# A minibinder against a Paenibacillus PAAR domain protein

## The sequences and the site

The target, from a Paenibacillus PAAR domain-containing protein: MAGVALNGSEIKLSTKNDYVKFSYEWSERHSDGDGGHETRYYTGHGSTDADVEGTVSSTNLIFLNGVSIATVGDKTSEHWVANPSPSAPKGSIKSVSPGRSGSGEGEVSGGSTKFFYKGKSVAMIGSSVKTMLDTDTTIETGNEKINISS

The starting minibinder, of 93 residues: DNQTLSLVDPDDPNKRYELSFTLDDDGKFYEAKSNFAEVEFDKDKKKFIFRDKDKKVPKPGIFLGIPEIDVDKGTISFLDEDGEKVTLPLSFN

A model of the two together, with the target as the first chain:
């Protein structure tokens, strides 16, 4: 038994390892053998994780206390950020792919096996979500006064 | 505490089917009301009795969780105290 999930229910933060790739560049001065100097440029590469979080976006015409009840197939509105931020061990950052943050949609993928709306399982706290970064997480909040079985 | 489940009629956005129920501090249902059926609690049997408003025929039911509502079929369903699915029409004719 778990509380019913709703429009605006939060999903548990999840992490995509090594999602953010970055490059950095540094320079060194070298003697040219003639008493002068030249500057040479070098490139390095690194990666960092992305943390994703979000909320369920439900538009079902079934409401609990005026708030739409969530079902399997409902989208999530999500945002991810690089964490830790890209950091060059020397020199400076030159590129970050796909970026330092982003937005997108995931999907509610699990719900009750007993309660349905238009053939779609009703979701609850603990129901599965597949995020925009293809990580697995769960719905974390909902109406804890009204409980359903999985 | 009072919880209200609402379903909008797909053919009439101004028409709603509503089931309200009251929870005690332990989260147990002890009272229910609807705009589509008369509902009463039988204290001896510890069951909700649903009646068709036009026909006054009892439709027994026990409300242990959130009801399942099928807008296309026009039904509301819930589990009784034995865990069996009870389905009622949203229309009473």
């Amino acid at each position: 038994m778990a509380g019913v999930a709703l429009n605006g229910s939060e999903i548990k933060l999840s992490t995509k390892n090594d999602y953010v790739k970055f490059s950095y560049e540094w320079s060194e001065r070298h003697s040219d053998g003639d008493g002068g100097h030249e500057t040479r440029y070098y490139t390095g590469h690194g990666s960092t994780d992305a943390d994703v979080e979000g909320t369920v976006s439900s538009t079902n015409l079934i409401f609990l206390n005026g708030v739409s009840i969530a079902t399997v197939g409902d989208k999530t509105s999500e945002h991810w950020v690089a964490n830790p931020s890209p950091s060059a061990p020397k020199g400076s950052i030159k590129s970050v792919s796909p970026g330092r943050s982003g937005s997108g949609e995931g999907e509610v993928s699990g719900g009750s096996t007993k309660f349905f709306y238009k053939g779609k399982s009703v979701a609850m706290i603990g129901s599965s979500v597949k995020t925009m970064l293809d990580t697995d997480t769960t719905i974390e909040t909902g109406n804890e006064k009204i409980n359903i079985s999985s | 505490d009072n919880q209200t489940l609402s379903l909008v009629d797909p053919d009439d956005p101004n028409k709603r089917y509503e089931l309200s129920f009251t929870l005690d501090d332990d989260g147990k249902f002890y009272e229910a009301k609807s705009n589509f059926a008369e509902v009463e609690f039988d204290k001896d049997k510890k069951k909700f009795i649903f009646r068709d408003k036009d026909k006054k025929v009892p439709k027994p039911g026990i409300f242990l969780g959130i009801p399942e509502i099928d807008v296309d079929k026009g039904t509301i369903s819930f589990l009784d105290e034995d865990g069996e699915k009870v389905t009622l029409p949203l229309s009473f004719n």

The binder's first strand lay along the target's Leu61 to Asn65, joined by backbone hydrogen bonds from binder Thr4, Ser6 and Val8. Binder Leu5 and Leu7 covered target Ile62, while binder Asp1 formed a salt bridge with target Lys145. All structures and outcomes here are computed predictions, plausible but untested by experiment.

Each round mutated the parent, the best binder so far, and only improvements were carried forward.

## The first strand and its surroundings

Round 1 put histidine in place of Leu23, a second-strand residue with no lasting target contact. Predicted binding was essentially unchanged. Histidine found no partner either, and binder Asp1 and Phe21 lost their packing against target Lys145 and Ile146, apparently at little cost.

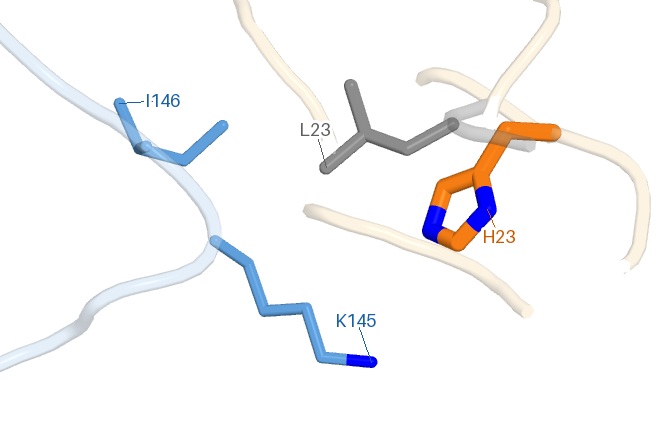
Histidine (orange) in place of Leu23 (gray), with target Lys145 and Ile146 (blue). Only one of the repeated predictions is pictured each time, with dashes for its possible hydrogen bonds; a bond that most other predictions lack is treated as absent in the text.

Round 2 tried valine in place of Leu7, which rested on target Ile62. Computed binding went up, making this the parent. Valine kept the same contact, so the gain may reflect its preference for strands or a neater fit of its shorter, branched side chain.

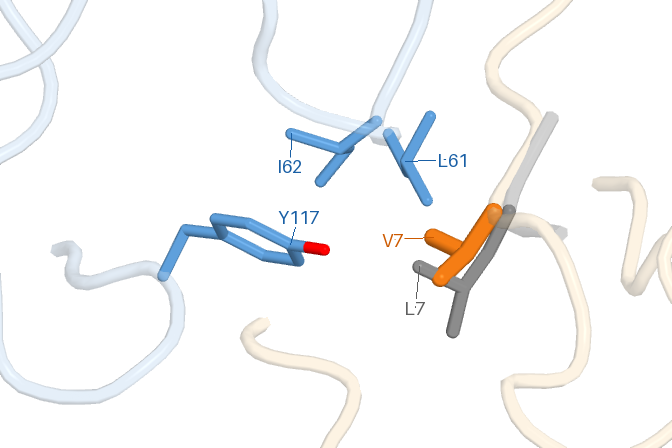
Valine in place of Leu7, with target Leu61, Ile62 and Tyr117.

Round 3 combined aspartate in place of Gln3 with asparagine in place of Leu79. Gln3 had hydrogen-bonded to target Asn65 and Asn143 and leaned on Lys145 and Ile146; Leu79, in the seventh strand, touched target Lys114. Predicted binding was far weaker, and no reliable arrangement of the complex emerged. Aspartate is shorter than glutamine and its side chain cannot donate hydrogen bonds, which may have broken that bridge, although either mutation could have been responsible.

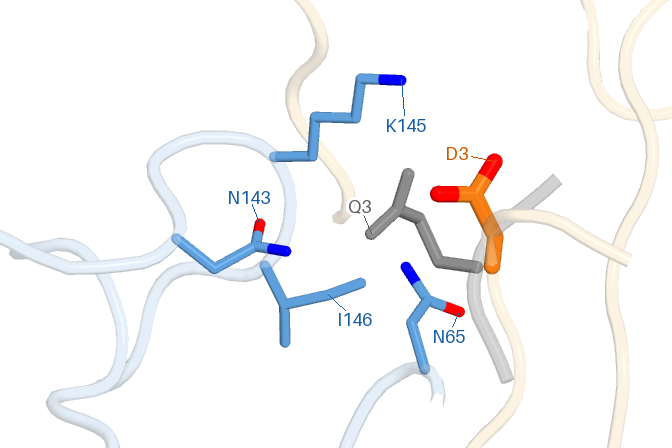
Aspartate in place of Gln3, with target Asn65, Asn143, Lys145 and Ile146.

Round 4 placed leucine at Val7, phenylalanine at Leu23, tyrosine at Phe41 and lysine at Asp44. In this parent, Val7 touched target Ile62 and Leu23 reached target Lys145; the others had no regular partner. The modelled interaction got weaker. The binder's placement was uncertain, but undoing the valine gain probably contributed.

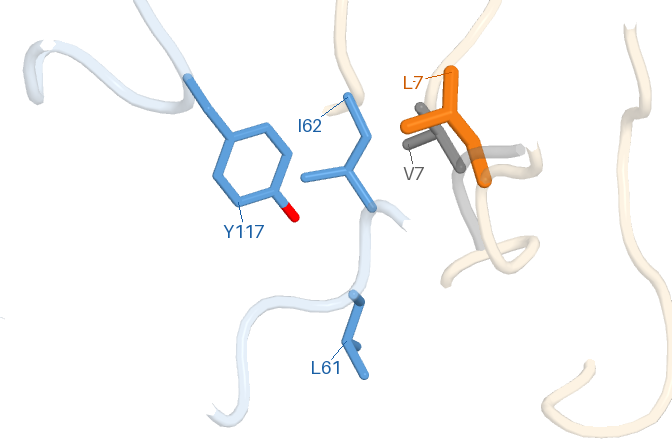
Leucine in place of Val7, with target Leu61, Ile62 and Tyr117.

Round 5 again put leucine in place of Val7, over target Ile62, now with glycine in place of Ile66, a loop residue touching target Val4. Computed binding went down, leaving no dependable picture of the contacts. Beyond the likely cost of leucine, glycine removed a hydrophobic side chain and may have loosened the loop.

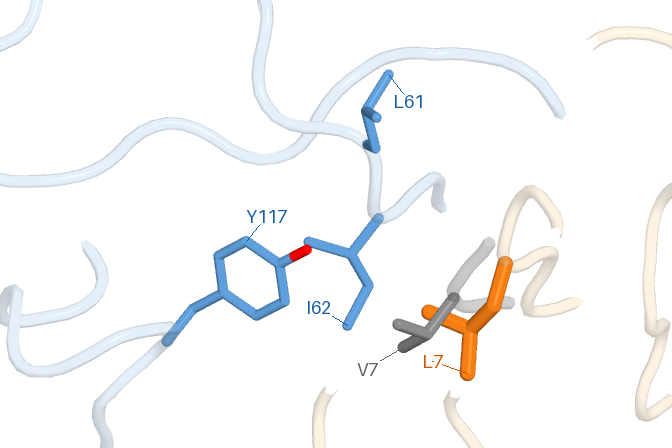
Leucine in place of Val7, beside target Leu61, Ile62 and Tyr117.

Round 6 introduced histidine at Gln3, leucine at Ser6, isoleucine at Pro67 and valine at Glu68. Gln3 had bridged target Asn65 and Asn143, and Ser6 paired with the backbone of target Phe63. In the sixth strand, Glu68 touched target Phe116, while Pro67 lacked a partner. Predicted binding was reduced, and the complex was poorly defined. Losing the glutamine bridge was one possible cause among several.

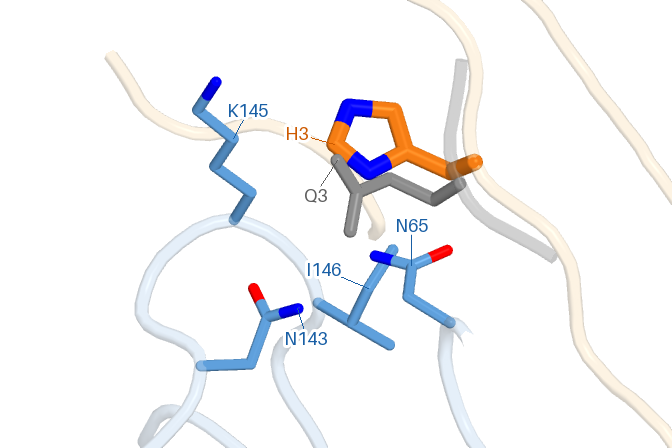
Histidine in place of Gln3, with target Asn65, Asn143, Lys145 and Ile146.

## The target's aromatic patch and the binder's loops

Round 7 put phenylalanine in place of Glu68, which lay against target Phe116. Predicted binding stayed about level. The ring met target Ile62, Phe115, Phe116 and Val122, and the binder shifted, bringing its Ile66 onto target Ile146. However, binder Gln3 and Val8 stopped packing against target Lys145 and Phe63, so gains and losses may have cancelled.

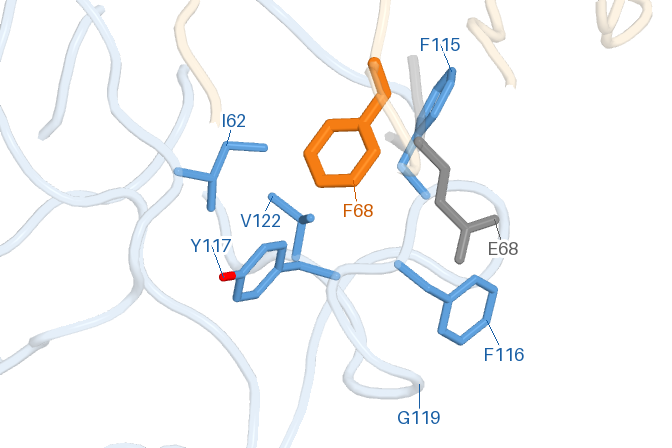
Phenylalanine in place of Glu68, with target Ile62, Phe115, Phe116 and Val122.

Round 8 tried valine in place of the binder's Leu64, a loop residue that only grazed target Phe115, Asn147 and Ile148. Computed binding held about steady. Valine made no lasting contact, suggesting that those glancing touches had mattered little.

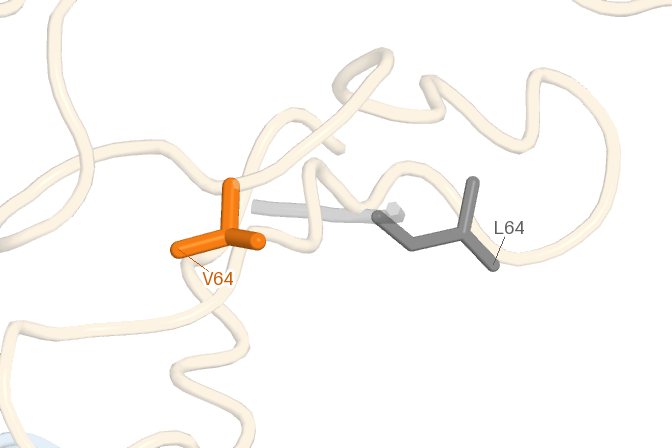
Valine in place of Leu64, with the parent overlaid on the new pose and no target residue near enough to draw.

Round 9 placed lysine at Leu5, aspartate at Arg16, leucine at Ile66 and phenylalanine at Glu68. The old residues had touched target Ile62, Phe63 (faintly), Val4 and Phe116, respectively. The modelled interaction got much weaker, and the binder had no convincing position. A charged lysine against hydrophobic target Ile62 was a plausible cause, though it was never tested alone.

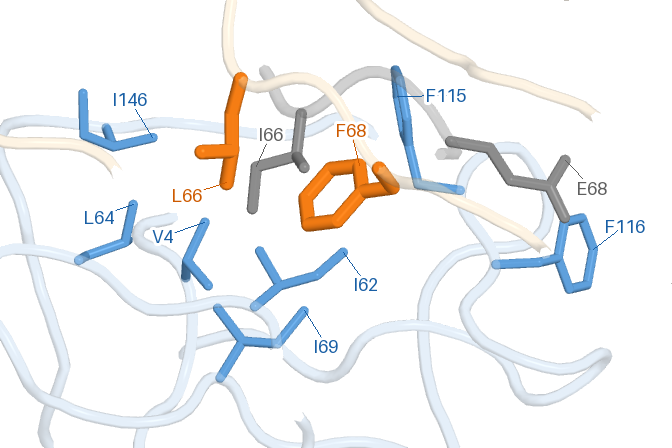
Leucine in place of Ile66 and phenylalanine in place of Glu68, with target Val4, Ile62, Phe115 and Phe116.

Round 10 put tyrosine in place of Phe41, in the fourth strand, and glutamate in place of Pro60, in a loop. Neither old residue consistently touched the target. Predicted binding was improved, and both mutations entered the parent. The new residues found no steady partners either; the binder shifted, and its Val8 left target Phe63. The contacts did not explain the gain.

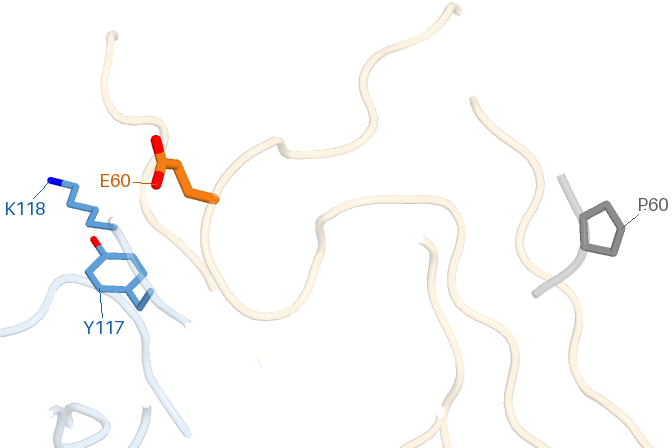
Glutamate in place of Pro60, with target Tyr117 and Lys118 and the parent overlaid on the new pose.

## The two ends of the binder chain

Round 11 paired serine in place of Val7, over target Ile62, with phenylalanine in place of Leu90, an unengaged residue near the C terminus. Computed binding went down. In the shifted complex, Phe90 reached target Ile146 and binder Val8 traded packing on target Leu61 for Phe63, but Ser7 merely brushed those two residues. Losing the hydrophobic cover on target Ile62 probably hurt.

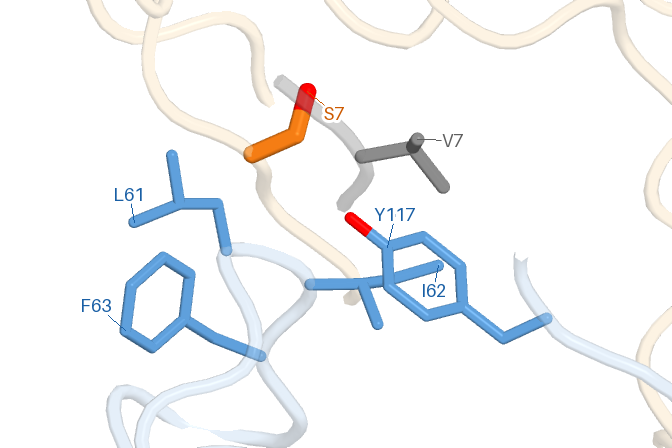
Serine in place of Val7, with target Leu61, Ile62, Phe63 and Tyr117.

Round 12 repeated serine in place of Val7, adding proline in place of binder Leu64, which now had no regular contact. Predicted binding was weaker. The binder moved, its Phe92 met target Ile146, and the proline remained unengaged. Serine kept valine's contact with target Ile62 this time, suggesting that a small polar group served poorly there even when it reached.

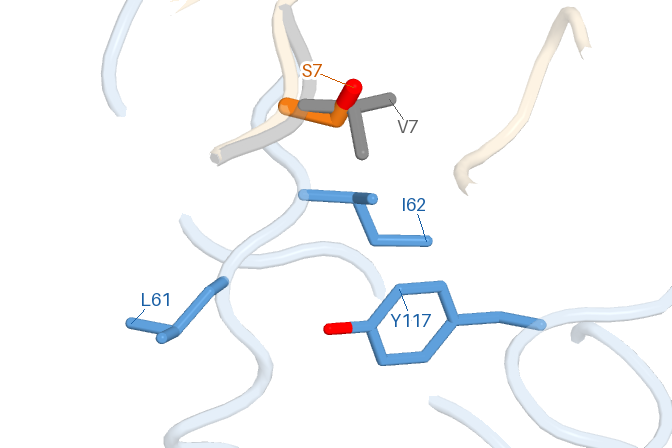
Serine in place of Val7, with target Leu61, Ile62 and Tyr117.

Round 13 introduced proline at Val8, serine at Lys59, proline at Glu60 and lysine at the binder's Ile62. Only Val8 had engaged the target, through packing and a backbone hydrogen bond with Leu61. The modelled interaction got weaker. Pro8 kept the packing but lost the bond, a likely cost given that proline lacks an amide hydrogen. The shifted binder set Thr75 against target Phe115 and made salt bridges from Glu81 and Asp82 to target Lys118, apparently too little to compensate.

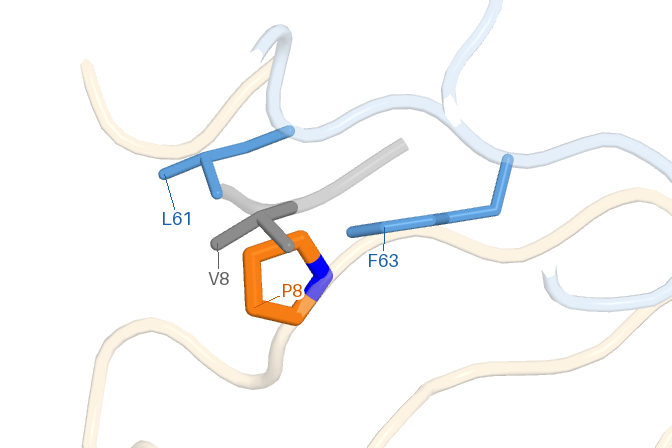
Proline in place of Val8, with target Leu61 and Phe63.

Round 14 placed alanine at Asp52, threonine at Pro67, lysine at Asp82 and phenylalanine at Leu90. The first two sat in strands and the others in loops, all without lasting target contacts. Predicted binding was far stronger, and this became the parent. Of the four, only Phe90 engaged the target, at Ile146 and Ile148. Binder Ser91 also gained a backbone hydrogen bond with target Asn147, while binder Phe63 and Leu88 met target Ile62 and Lys114. The ring may have anchored the tail on this hydrophobic strand, though its contribution was not isolated.

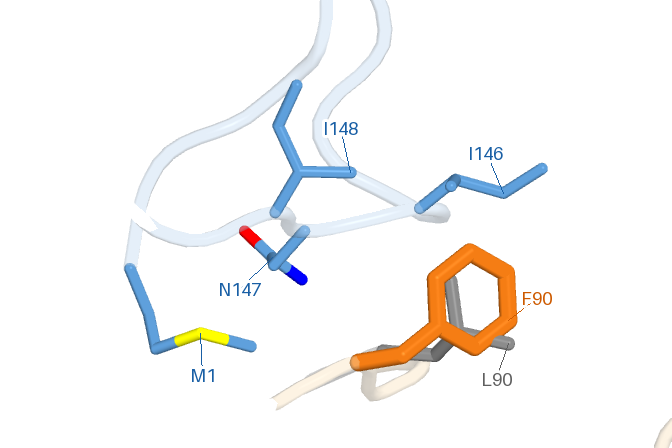
Phenylalanine in place of Leu90, with target Met1, Ile146, Asn147 and Ile148 and the parent overlaid on the new pose.

Round 15 put tryptophan in place of both Gln3 and Ser6, isoleucine in place of Val7 and leucine in place of Asn93. The first three had held target Asn65, Asn143, Phe63 and Ile62, among others; Asn93 hydrogen-bonded to target Glu144, Lys145 and Asn147. Computed binding went down sharply, with no trustworthy placement. Crowding along the first strand and the loss of both side-chain amides were possible reasons.

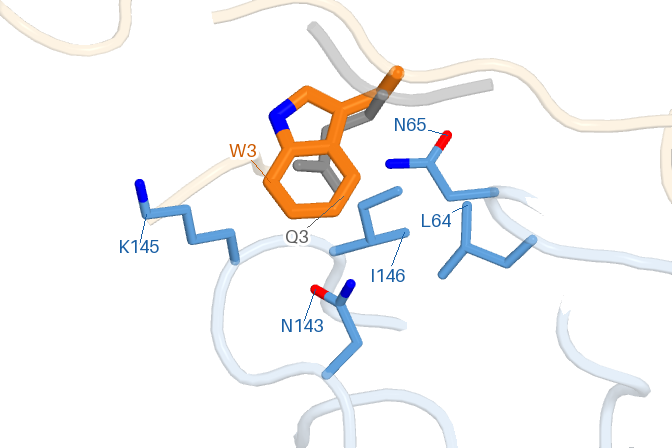
Tryptophan in place of Gln3, with target Leu64, Asn65, Asn143, Lys145 and Ile146.

## The whole interface

The best design, with far stronger predicted binding than the start, came from round 14: DNQTLSVVDPDDPNKRYELSFTLDDDGKFYEAKSNFAEVEYDKDKKKFIFRAKDKKVPKEGIFLGITEIDVDKGTISFLDEKGEKVTLPFSFN

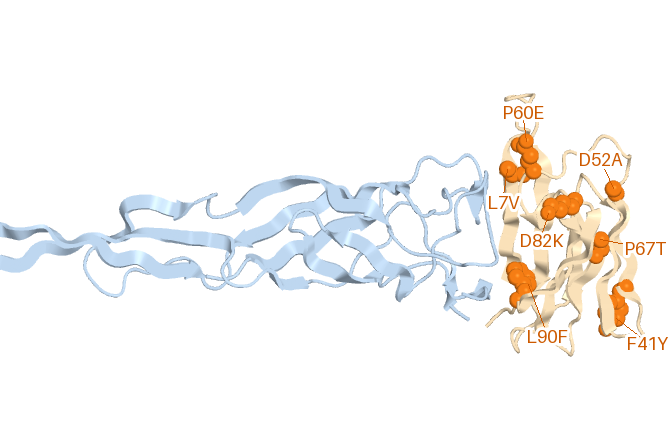
The final complex, with the target pale blue, the binder pale orange and side chains that differ from the start as orange spheres.

This binder carried forward Val7, Tyr41, Ala52, Glu60, Thr67, Lys82 and Phe90, of which only Val7 and Phe90 consistently touched the target.

The predictions favored backbone pairing along two target segments: binder positions 4, 6 and 8 with target Asn65, Phe63 and Leu61, and positions 91 and 93 with target Asn147 and Lys145. The favored side chains were glutamine at 3 to bridge target Asn65 and Asn143, a hydrophobic residue at 5, compact valine at 7, an aromatic ring at 90 over target Ile146 and Ile148, and asparagine at 93. Only the valine preference was tested alone. The predictions disfavored designs that replaced Gln3 or put lysine at 5, serine at 7 or proline at 8, and extra contacts elsewhere brought no computed gain when first-strand contacts were given up for them.